The target is a flavodoxin-like fold domain-containing protein from Helicobacter, and the binder is an 84-residue miniprotein. Every structure and every effect on binding described here is computed; none has been measured.

Target sequence: MSILVVLAHPNLSTQSRVNKALKEALSSTSVEISDLYAQYPNFKIDIAGEQDKLIKAKSLVFQFPMFWYSCPALLKQYFDDVLTYGFVYGSKGKALADKTFALAISLGAREGDFQGKFSLESVLTPFRAISHFIGTKYAAPFLTYDTGNLSDTALQAQARGYQEWVKGLA
Starting binder sequence: SRELAERFLELAQSPEAREYLKKYQPGSEEILELLERLRREAEEGTLGESLTEAERMGLRQMERLARRYAREARERGHSHSHSH

Predicted starting complex, target first:
């Protein structure tokens, strides 16, 4: 079925080996990609156009690096501006209801770094709250840890796993 | 709530804001119904008394986006009162 990947990386081609490889793994699929920084380097989002992409998809993936326990600025603005009253909330705002909402996050941190004072689950709670509020079904996230230390072999295995995980959301 | 509703009704009189609100076709029915309800409440002296939290969020969001649209339109040199 139809899957939309909303990709947010400010320097994808020059500074993200991991997110570039993940994006490239989807090139052989029918997945639609909305690459936010490529389309809107000036932060002027085409709200209606992005809403049309959201409506058409049955599964929504938000792919981004974790910046400061959150997402890149343009993805935050995407949520602020594209998820509007009467579209995804309000008494009639059910356009995305029952769709799958999934995160694909890359992290410099290791998995073990979240076993101490706070969990990754707690860090991701704001996104789960968005998913719940707009009536979508929150899926288990796809996580790529330790991005600075991935070998080429490990990265290619991760990219293949990403393609399979995305296809499994259909 | 009354102050927020007053600002939104005033904003909705603006040609630029009306143009922005029309661009949100998936949500336009709910926005129009809310505007009609707020106009009735203003006439009845009960403005804003029935607003839900979701509606207050929506009004603040729509106000912010409509003002941004108007500013961006002025930066492009568009006249808010002309259709060519």
């Amino acid at each position: 079925m139809s899957i939309l990947v909303v990709l947010a990386h400010p320097n994808l081609s020059t500074q993200s080996r991991v997110n570039k490889a993940l994006k490239e793994a989807l090139s052989s699929t029918s997945v639609e990609i909305s690459d936010l920084y490529a389309q809107y380097p000036n932060f002027k989002i085409d709200i209606a156009g992005e809403q049309d992409k959201l409506i058409k998809a049955k599964s929504l993936v938000f792919q981004f690096p974790m910046f400061w326990y959150s997402c890149p600025a343009l993805l935050k603005q995407y949520f602020d501006d594209v998820l509007t009253y009467g579209f995804v909330y309000g008494s009639k705002g059910k356009a995305l209801a029952d769709k799958t909402f999934a995160l694909a996050i890359s992290l410099g941190a290791r998995e073990g770094d979240f076993q101490g004072k706070f969990s990754l689950e707690s860090v991701l709670t704001p996104f789960r709250a968005i998913s719940h509020f707009i009536g979508t079904k929150y899926a288990a996230p796809f996580l790529t840890y330790d991005t600075g230390n991935l070998s080429d072999t490990a990265l290619q295995a991760q990219a293949r796993g990403y393609q399979e995980w995305v296809k499994g959301l259909a | 709530s009354r102050e927020l509703a007053e600002r939104f009704l005033e904003l909705a009189q603006s040609p630029e804001a009306r143009e922005y609100l029309k661009k949100y076709q998936p949500g336009s029915e709910e926005i129009l119904e809310l505007l009609e309800r707020l106009r009735r409440e203003a006439e009845e002296g009960t403005l804003g008394e029935s607003l839900t939290e979701a509606e207050r969020m929506g009004l603040r969001q729509m106000e912010r986006l409509a003002r941004r649209y108007a500013r961006e339109a002025r930066e492009r040199g568009h006249s808010h009162s002309h259709s060519h």

The binder lays a loop and two helices, helix 3 and helix 4, against the target. In the loop, Y24 touches target I47 and P26 touches target F87. On helix 3, E29 and E33 form salt bridges with target K92, while E30 hydrogen-bonds to target Y85 and S91 and to the backbone of S91, K92 and G93. L34 rests against Y85. On helix 4, Q61 hydrogen-bonds to target Y89 and to the backbone of D80, L83 and Y85, R64 and R68 pair with target D81, L65 covers I47, and M57 meets Y89 and F133. Each step below tests changes on the template, the best design so far, and "ranks" refers to predicted binding.

Problem: The first step makes two changes, P26R in the loop before helix 3 and E55D on helix 4. Does the design rank higher or lower than the template?

Solution: It ranks higher, and both changes enter the template. P26 touches only target F87, whereas R26 reaches Q51, I55 and F87 and forms a salt bridge with D52. E55 lies against Y85, and the shorter D55 hydrogen-bonds to it. The new charge pairing with D52 probably helps, but the two changes arrive together, so neither earns the credit alone.

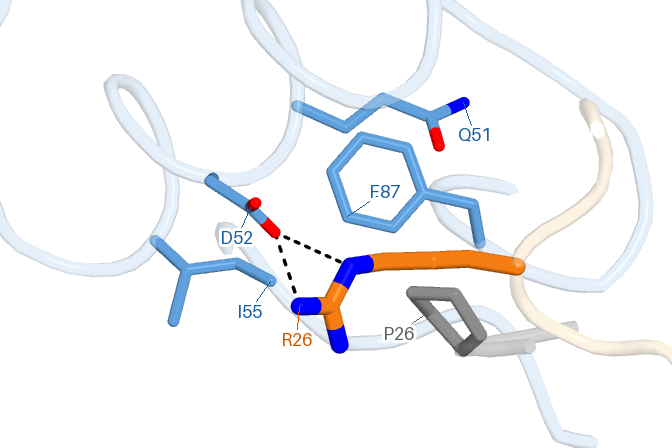
Close-up of P26R, with the old side chain gray, the new one orange and target residues Q51, D52, I55 and F87 blue. Each close-up shows one of several predicted models, with close polar atoms joined by dashes; a bond that most other predictions lack is treated as absent in the text.

Problem: The template now carries R26 and D55. This step combines R26L in the loop with E30P on helix 3. What happens to the ranking?

Solution: The design ranks far lower, so the template stays. L26 keeps only faint contact with target Q51, I55 and F87 and loses the salt bridge with D52. P30 touches G86 alone, giving up E30's hydrogen bonds to Y85, S91 and K92, and the neighboring E29 loses its salt bridge with K92. Losing so much polar contact likely hurts, though the step cannot divide the blame.

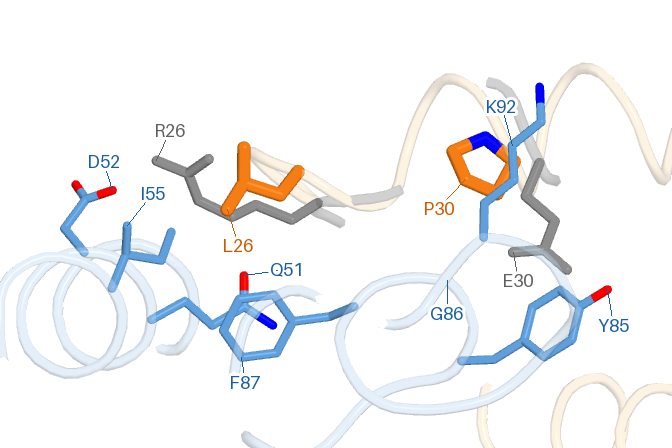
Close-up of R26L and E30P, with target residues Q51, D52, I55, Y85, G86, F87 and K92.

Problem: M57 sits on helix 4. How does M57H compare with the template?

Solution: The two rank level, and the template is kept as it was. M57 touches target Y89 and F133; H57 holds on to Y89 but lets go of F133. E72, elsewhere on helix 4, also loses its contact with target K44. An aromatic histidine can still sit against a tyrosine, which may be why so little changes.

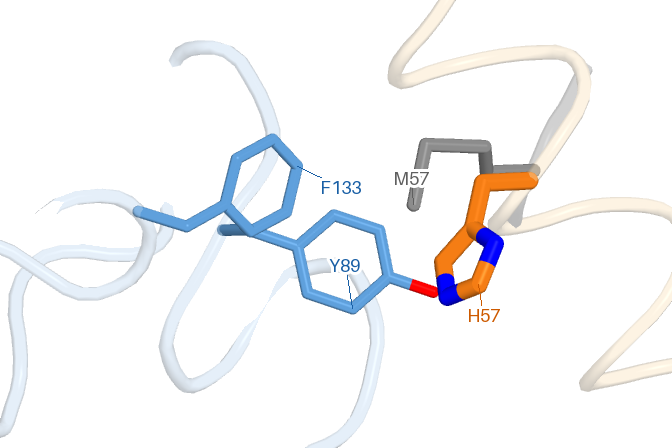
Close-up of M57H, with target residues Y89 and F133.

Problem: Next to M57 on helix 4 is G58, which has no side chain. What does G58M do?

Solution: It sends the design far lower in the ranking, and the change is dropped. G58 lies lightly beside target Y85 and Y89. M58 presses on Y85, and Y24 gains a hydrogen bond to T84, yet E30 loses G86 and G90 and E33 loses its salt bridge with K92. The added bulk probably disturbs a close fit.

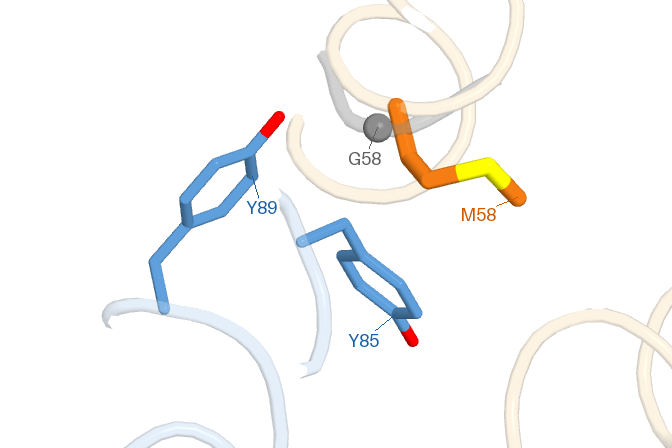
Close-up of G58M, with target residues Y85 and Y89.

Problem: This step pairs R26Q in the loop with E30L on helix 3, replacing two charged residues with uncharged ones. Higher or lower?

Solution: Lower, so neither change is carried forward. Q26 still touches target Q51, I55 and F87 but no longer pairs with D52. L30 keeps Y85, G86 and G90 while losing S91, K92 and all of E30's hydrogen bonds. Greasy contact seems a poor substitute for these polar links, although the step does not separate position 30 from position 26.

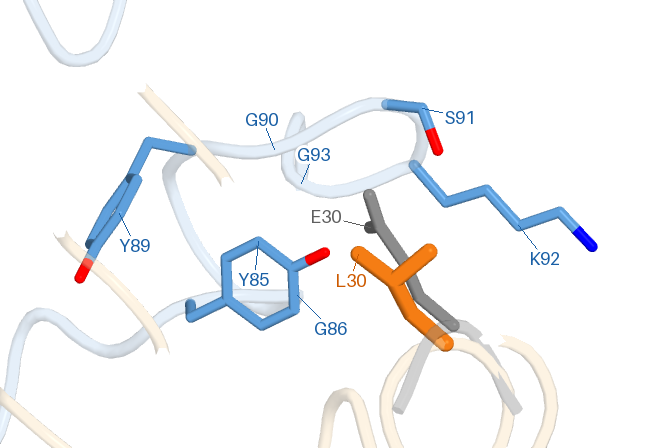
Close-up of E30L, with target residues Y85, G86, Y89, G90, S91, K92 and G93.

Problem: Now E30F is tried alone on helix 3. Can an aromatic ring do the job of the acid?

Solution: The design ranks lower than the template, which therefore keeps E30. F30 lies against target Y85, G86 and K92, but it cannot replace the hydrogen bonds to Y85, S91 and K92. E29 also loses its salt bridge with K92, and E72 its contact with K44, while D55 gains contact with Y85. Here position 30 is isolated, and the likely cost is the lost charge and polarity.

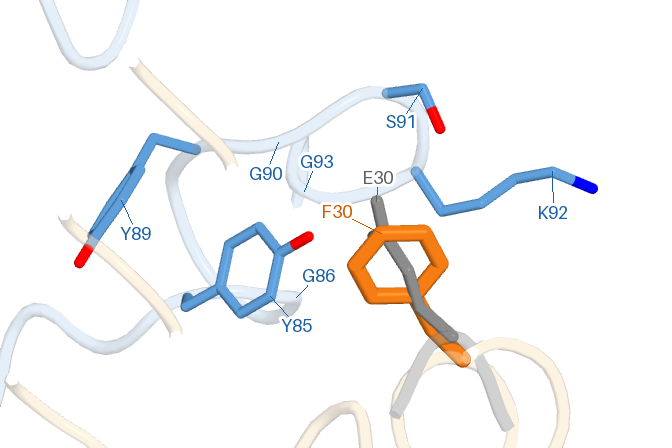
Close-up of E30F, with target residues Y85, G86, Y89, G90, S91, K92 and G93.

Problem: Two changes come together: Q25T in the loop and D55Y on helix 4. How do they fare?

Solution: They rank far lower, and the template is unchanged. Q25 only brushes target T84 and Y85, and D55 hydrogen-bonds to Y85. With both replaced, the prediction no longer places the binder reliably, so there are no new contacts to interpret. Nothing here shows which change does the damage.

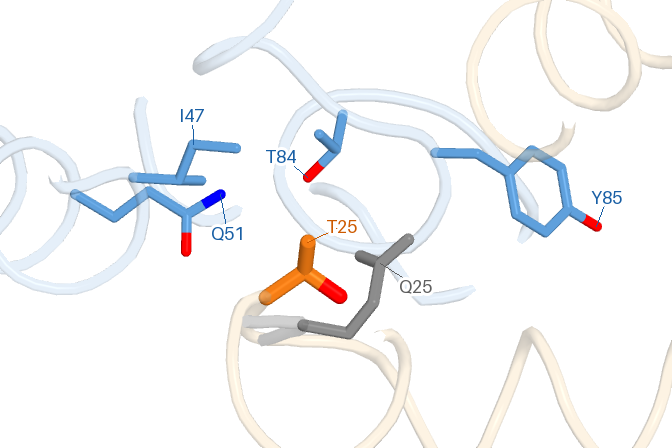
Close-up of Q25T, with target residues I47, Q51, T84 and Y85.

Problem: E33 is on helix 3, and E33D shortens the side chain while keeping its negative charge. Does the ranking move?

Solution: Hardly at all; the design ranks level with the template, which is not replaced. E33 forms a salt bridge with target K92, and so does D33. Keeping the charge is probably what keeps the ranking.

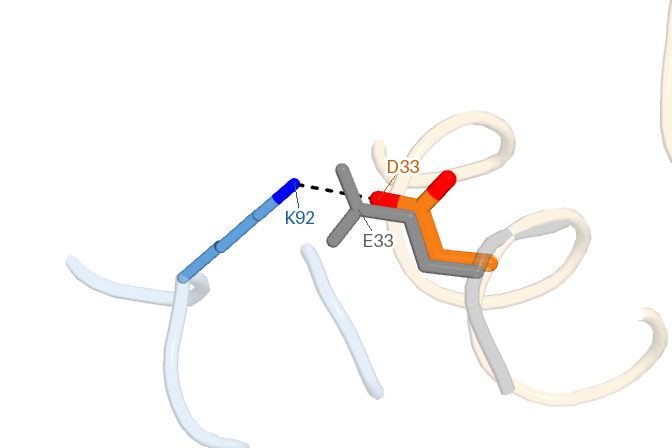
Close-up of E33D, with target residue K92.

Problem: L65 lies on helix 4, and L65F makes it larger and aromatic. Is that an improvement?

Solution: No, this version ranks lower and is set aside. L65 covers target I47 and D81, while F65 leaves I47 for D80 and D81. Its neighbor R64 loses both its hydrogen bond to the D80 backbone and its salt bridge with D81. E30 gains a hydrogen bond to the G93 backbone, but that does not make up the difference. The larger ring may crowd R64's polar contacts.

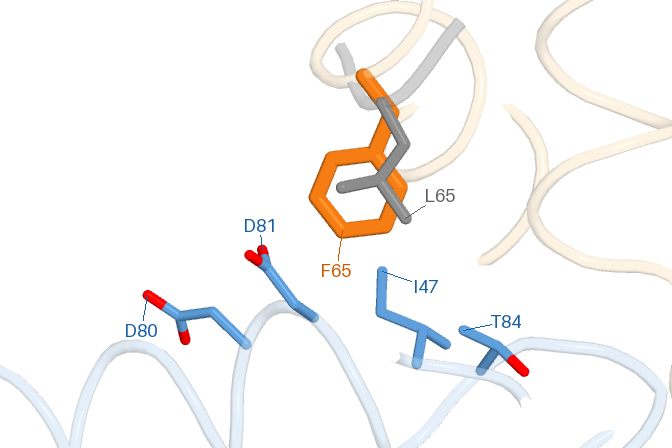
Close-up of L65F, with target residues I47, D80, D81 and T84.

Problem: This step joins Y24V in the loop with E30W on helix 3. Where does it land?

Solution: Below the template, so both changes are rejected. Y24 has light contact with target I47 and Q51, and V24 has none that lasts. W30 covers Y85, G86 and K92 but makes none of E30's hydrogen bonds, and E29 loses its salt bridge with K92. R26 trades I55 and F87 for a hydrogen bond to Q51. The result fits the lower rank of E30F, a ring without the acid, but Y24V may contribute too.

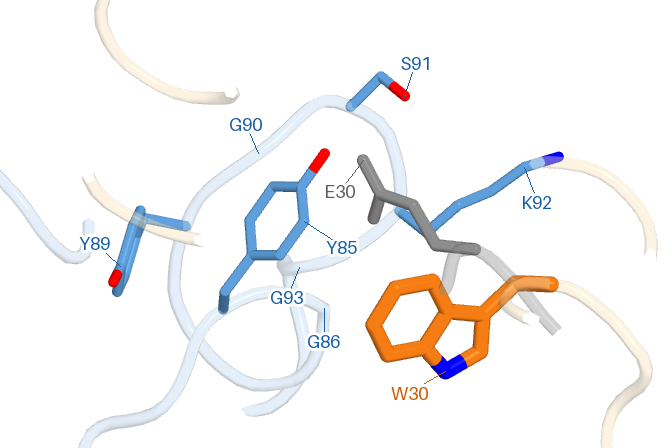
Close-up of E30W, with target residues Y85, G86, Y89, G90, S91, K92 and G93.

Problem: M62, on helix 4, is a greasy residue facing target Y85. What follows from M62Q?

Solution: The design ranks higher, and Q62 joins R26 and D55 in the template. The contacts do not explain why: M62 rests on Y85, whereas Q62 only grazes T84 and Y85. E30 loses its hydrogen bond to Y85 but keeps those to S91 and K92, and E72 drops K44. Perhaps a polar side chain simply suits this lightly covered spot better.

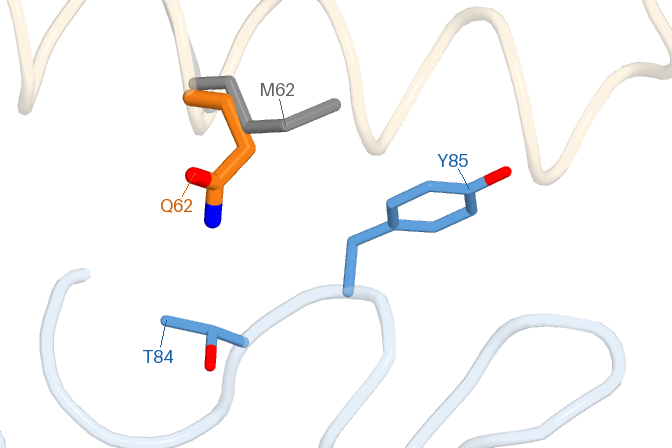
Close-up of M62Q, with target residues T84 and Y85.

Problem: Y24F, in the loop, removes a single hydroxyl group from the new template. Does that matter?

Solution: Yes, the design ranks lower, and Y24 stays. Both Y24 and F24 make only slight contact with target I47 and A48. E30 even gains a hydrogen bond to Y85, while I31 loses its contact there. These small shifts do not account for the drop.

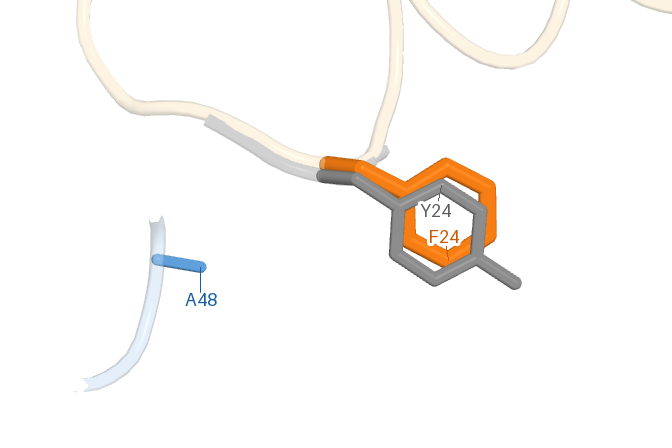
Close-up of Y24F, with target residue A48.

Problem: E33Y on helix 3 and E72W on helix 4 each replace an acid with a large aromatic residue. What is the effect?

Solution: The pair ranks lower, leaving the template as it is. Y33 finds no lasting contact, so the salt bridge between E33 and target K92 is gone. W72 does cover K44, which E72 only grazes. Loss of the negative charge at position 33 is a plausible cause, since E33D kept it and held level, but E72W is not tested alone.

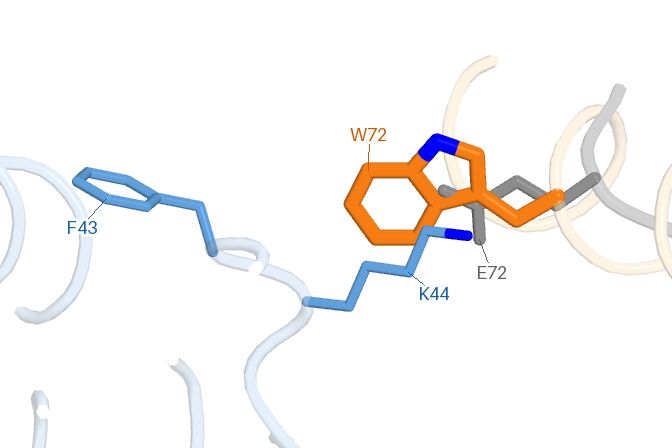
Close-up of E72W, with target residues F43 and K44.

Problem: E30K swaps negative for positive at the middle of helix 3. How does the template compare?

Solution: The template is well ahead, as the changed design ranks far lower. E30 touches target Y85, G86, G90, S91 and K92 and hydrogen-bonds to S91 and the K92 backbone. K30 retains only G86 and K92, and makes no hydrogen bond. E33 loses its salt bridge with K92 as well. Two positive charges close together, K30 and K92, probably repel.

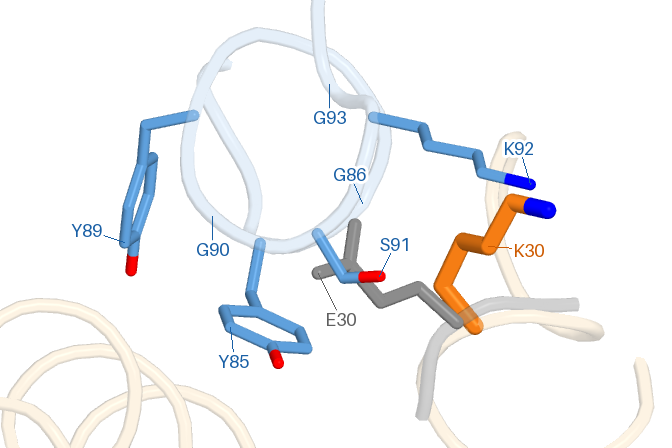
Close-up of E30K, with target residues Y85, G86, Y89, G90, S91, K92 and G93.

Problem: Q25P and G27I fall on either side of R26 in the loop. Do they help it?

Solution: They do not; the design ranks far lower and the loop is left alone. P25 loses Q25's light touch on target A48, Q51 and T84, while I27 gains T84. Y24 gains I47 and A48, but R26 loses the hydrogen bond from its backbone to Q51. A rigid proline and a bulky isoleucine may upset the loop, and the step cannot say which matters more.

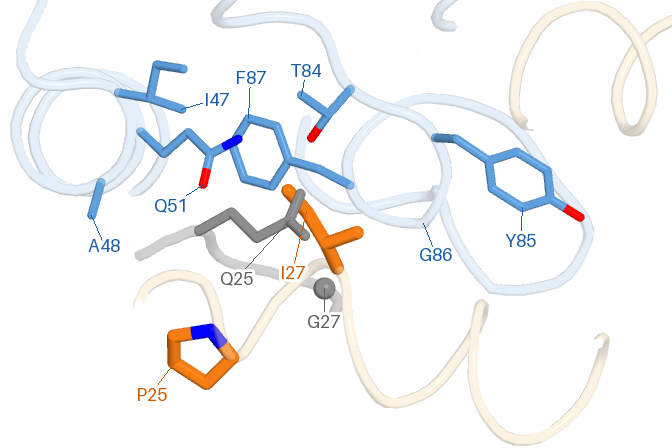
Close-up of Q25P and G27I, with target residues I47, A48, Q51, T84, Y85, G86 and F87.

Problem: This step combines E30H on helix 3 with L65Y on helix 4. What becomes of the design?

Solution: It ranks far lower, and the template stands. The prediction gives no dependable placement, so the new contacts cannot be read. What is at stake is clear: E30's hydrogen bonds to target S91 and K92, and L65's cover over I47 and D81. The blame cannot be split between the two changes.

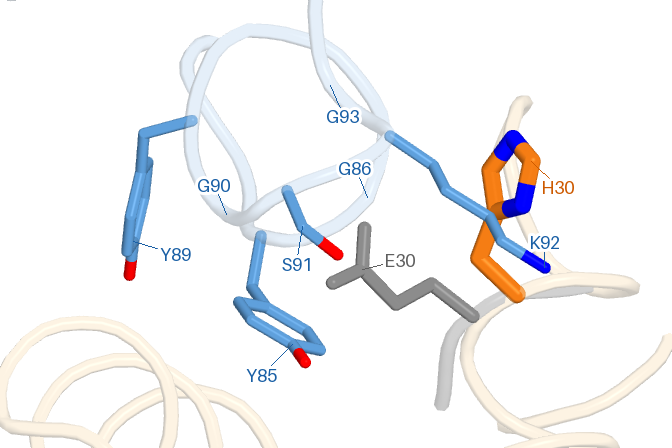
Close-up of E30H, with target residues Y85, G86, Y89, G90, S91, K92 and G93.

The best design is therefore the template with P26R, E55D and M62Q, predicted to rank far higher than the start.

Best binder sequence: SRELAERFLELAQSPEAREYLKKYQRGSEEILELLERLRREAEEGTLGESLTEADRMGLRQQERLARRYAREARERGHSHSHSH

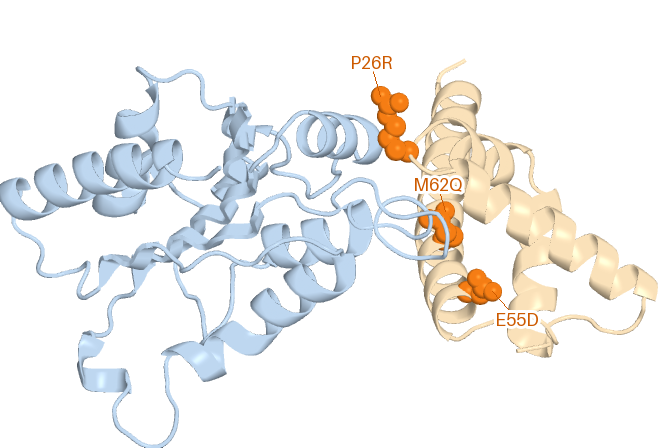
The whole final complex, with the target pale blue, the binder pale orange and the side chains that differ from the start as orange spheres.

What does this target want from a binder? The predictions favor matching its charges. Target K92 calls for acids on helix 3. E30 is the clearest case: phenylalanine and lysine each rank lower there alone, and every other replacement ranks lower in company. At position 33, aspartate serves as well as glutamate, so the negative charge seems to be what counts. Target D52 and D81 call for positive partners, supplied by R26, R64 and R68, though R26 is never tested by itself.

Around target Y85, the predictions favor small or polar neighbors on helix 4: D55, G58 and Q62. Methionine at 58 is strongly disfavored, and glutamine at 62 is favored over methionine. The case for D55 is weaker, because its changes always come with others. Q61, never varied, links helix 4 to Y89 and the nearby backbone.

Greasy contact has a smaller place. L65 suits I47 better than phenylalanine does, while position 57 accepts methionine or histidine against Y89. In the loop, Y24 is worth keeping even though its contacts do not show why, and Q25 and G27 are best left alone until each is tested separately. Above all, avoid trading E30's hydrogen bonds for greasy or aromatic surface, placing positive charge beside K92, or adding bulk at G58.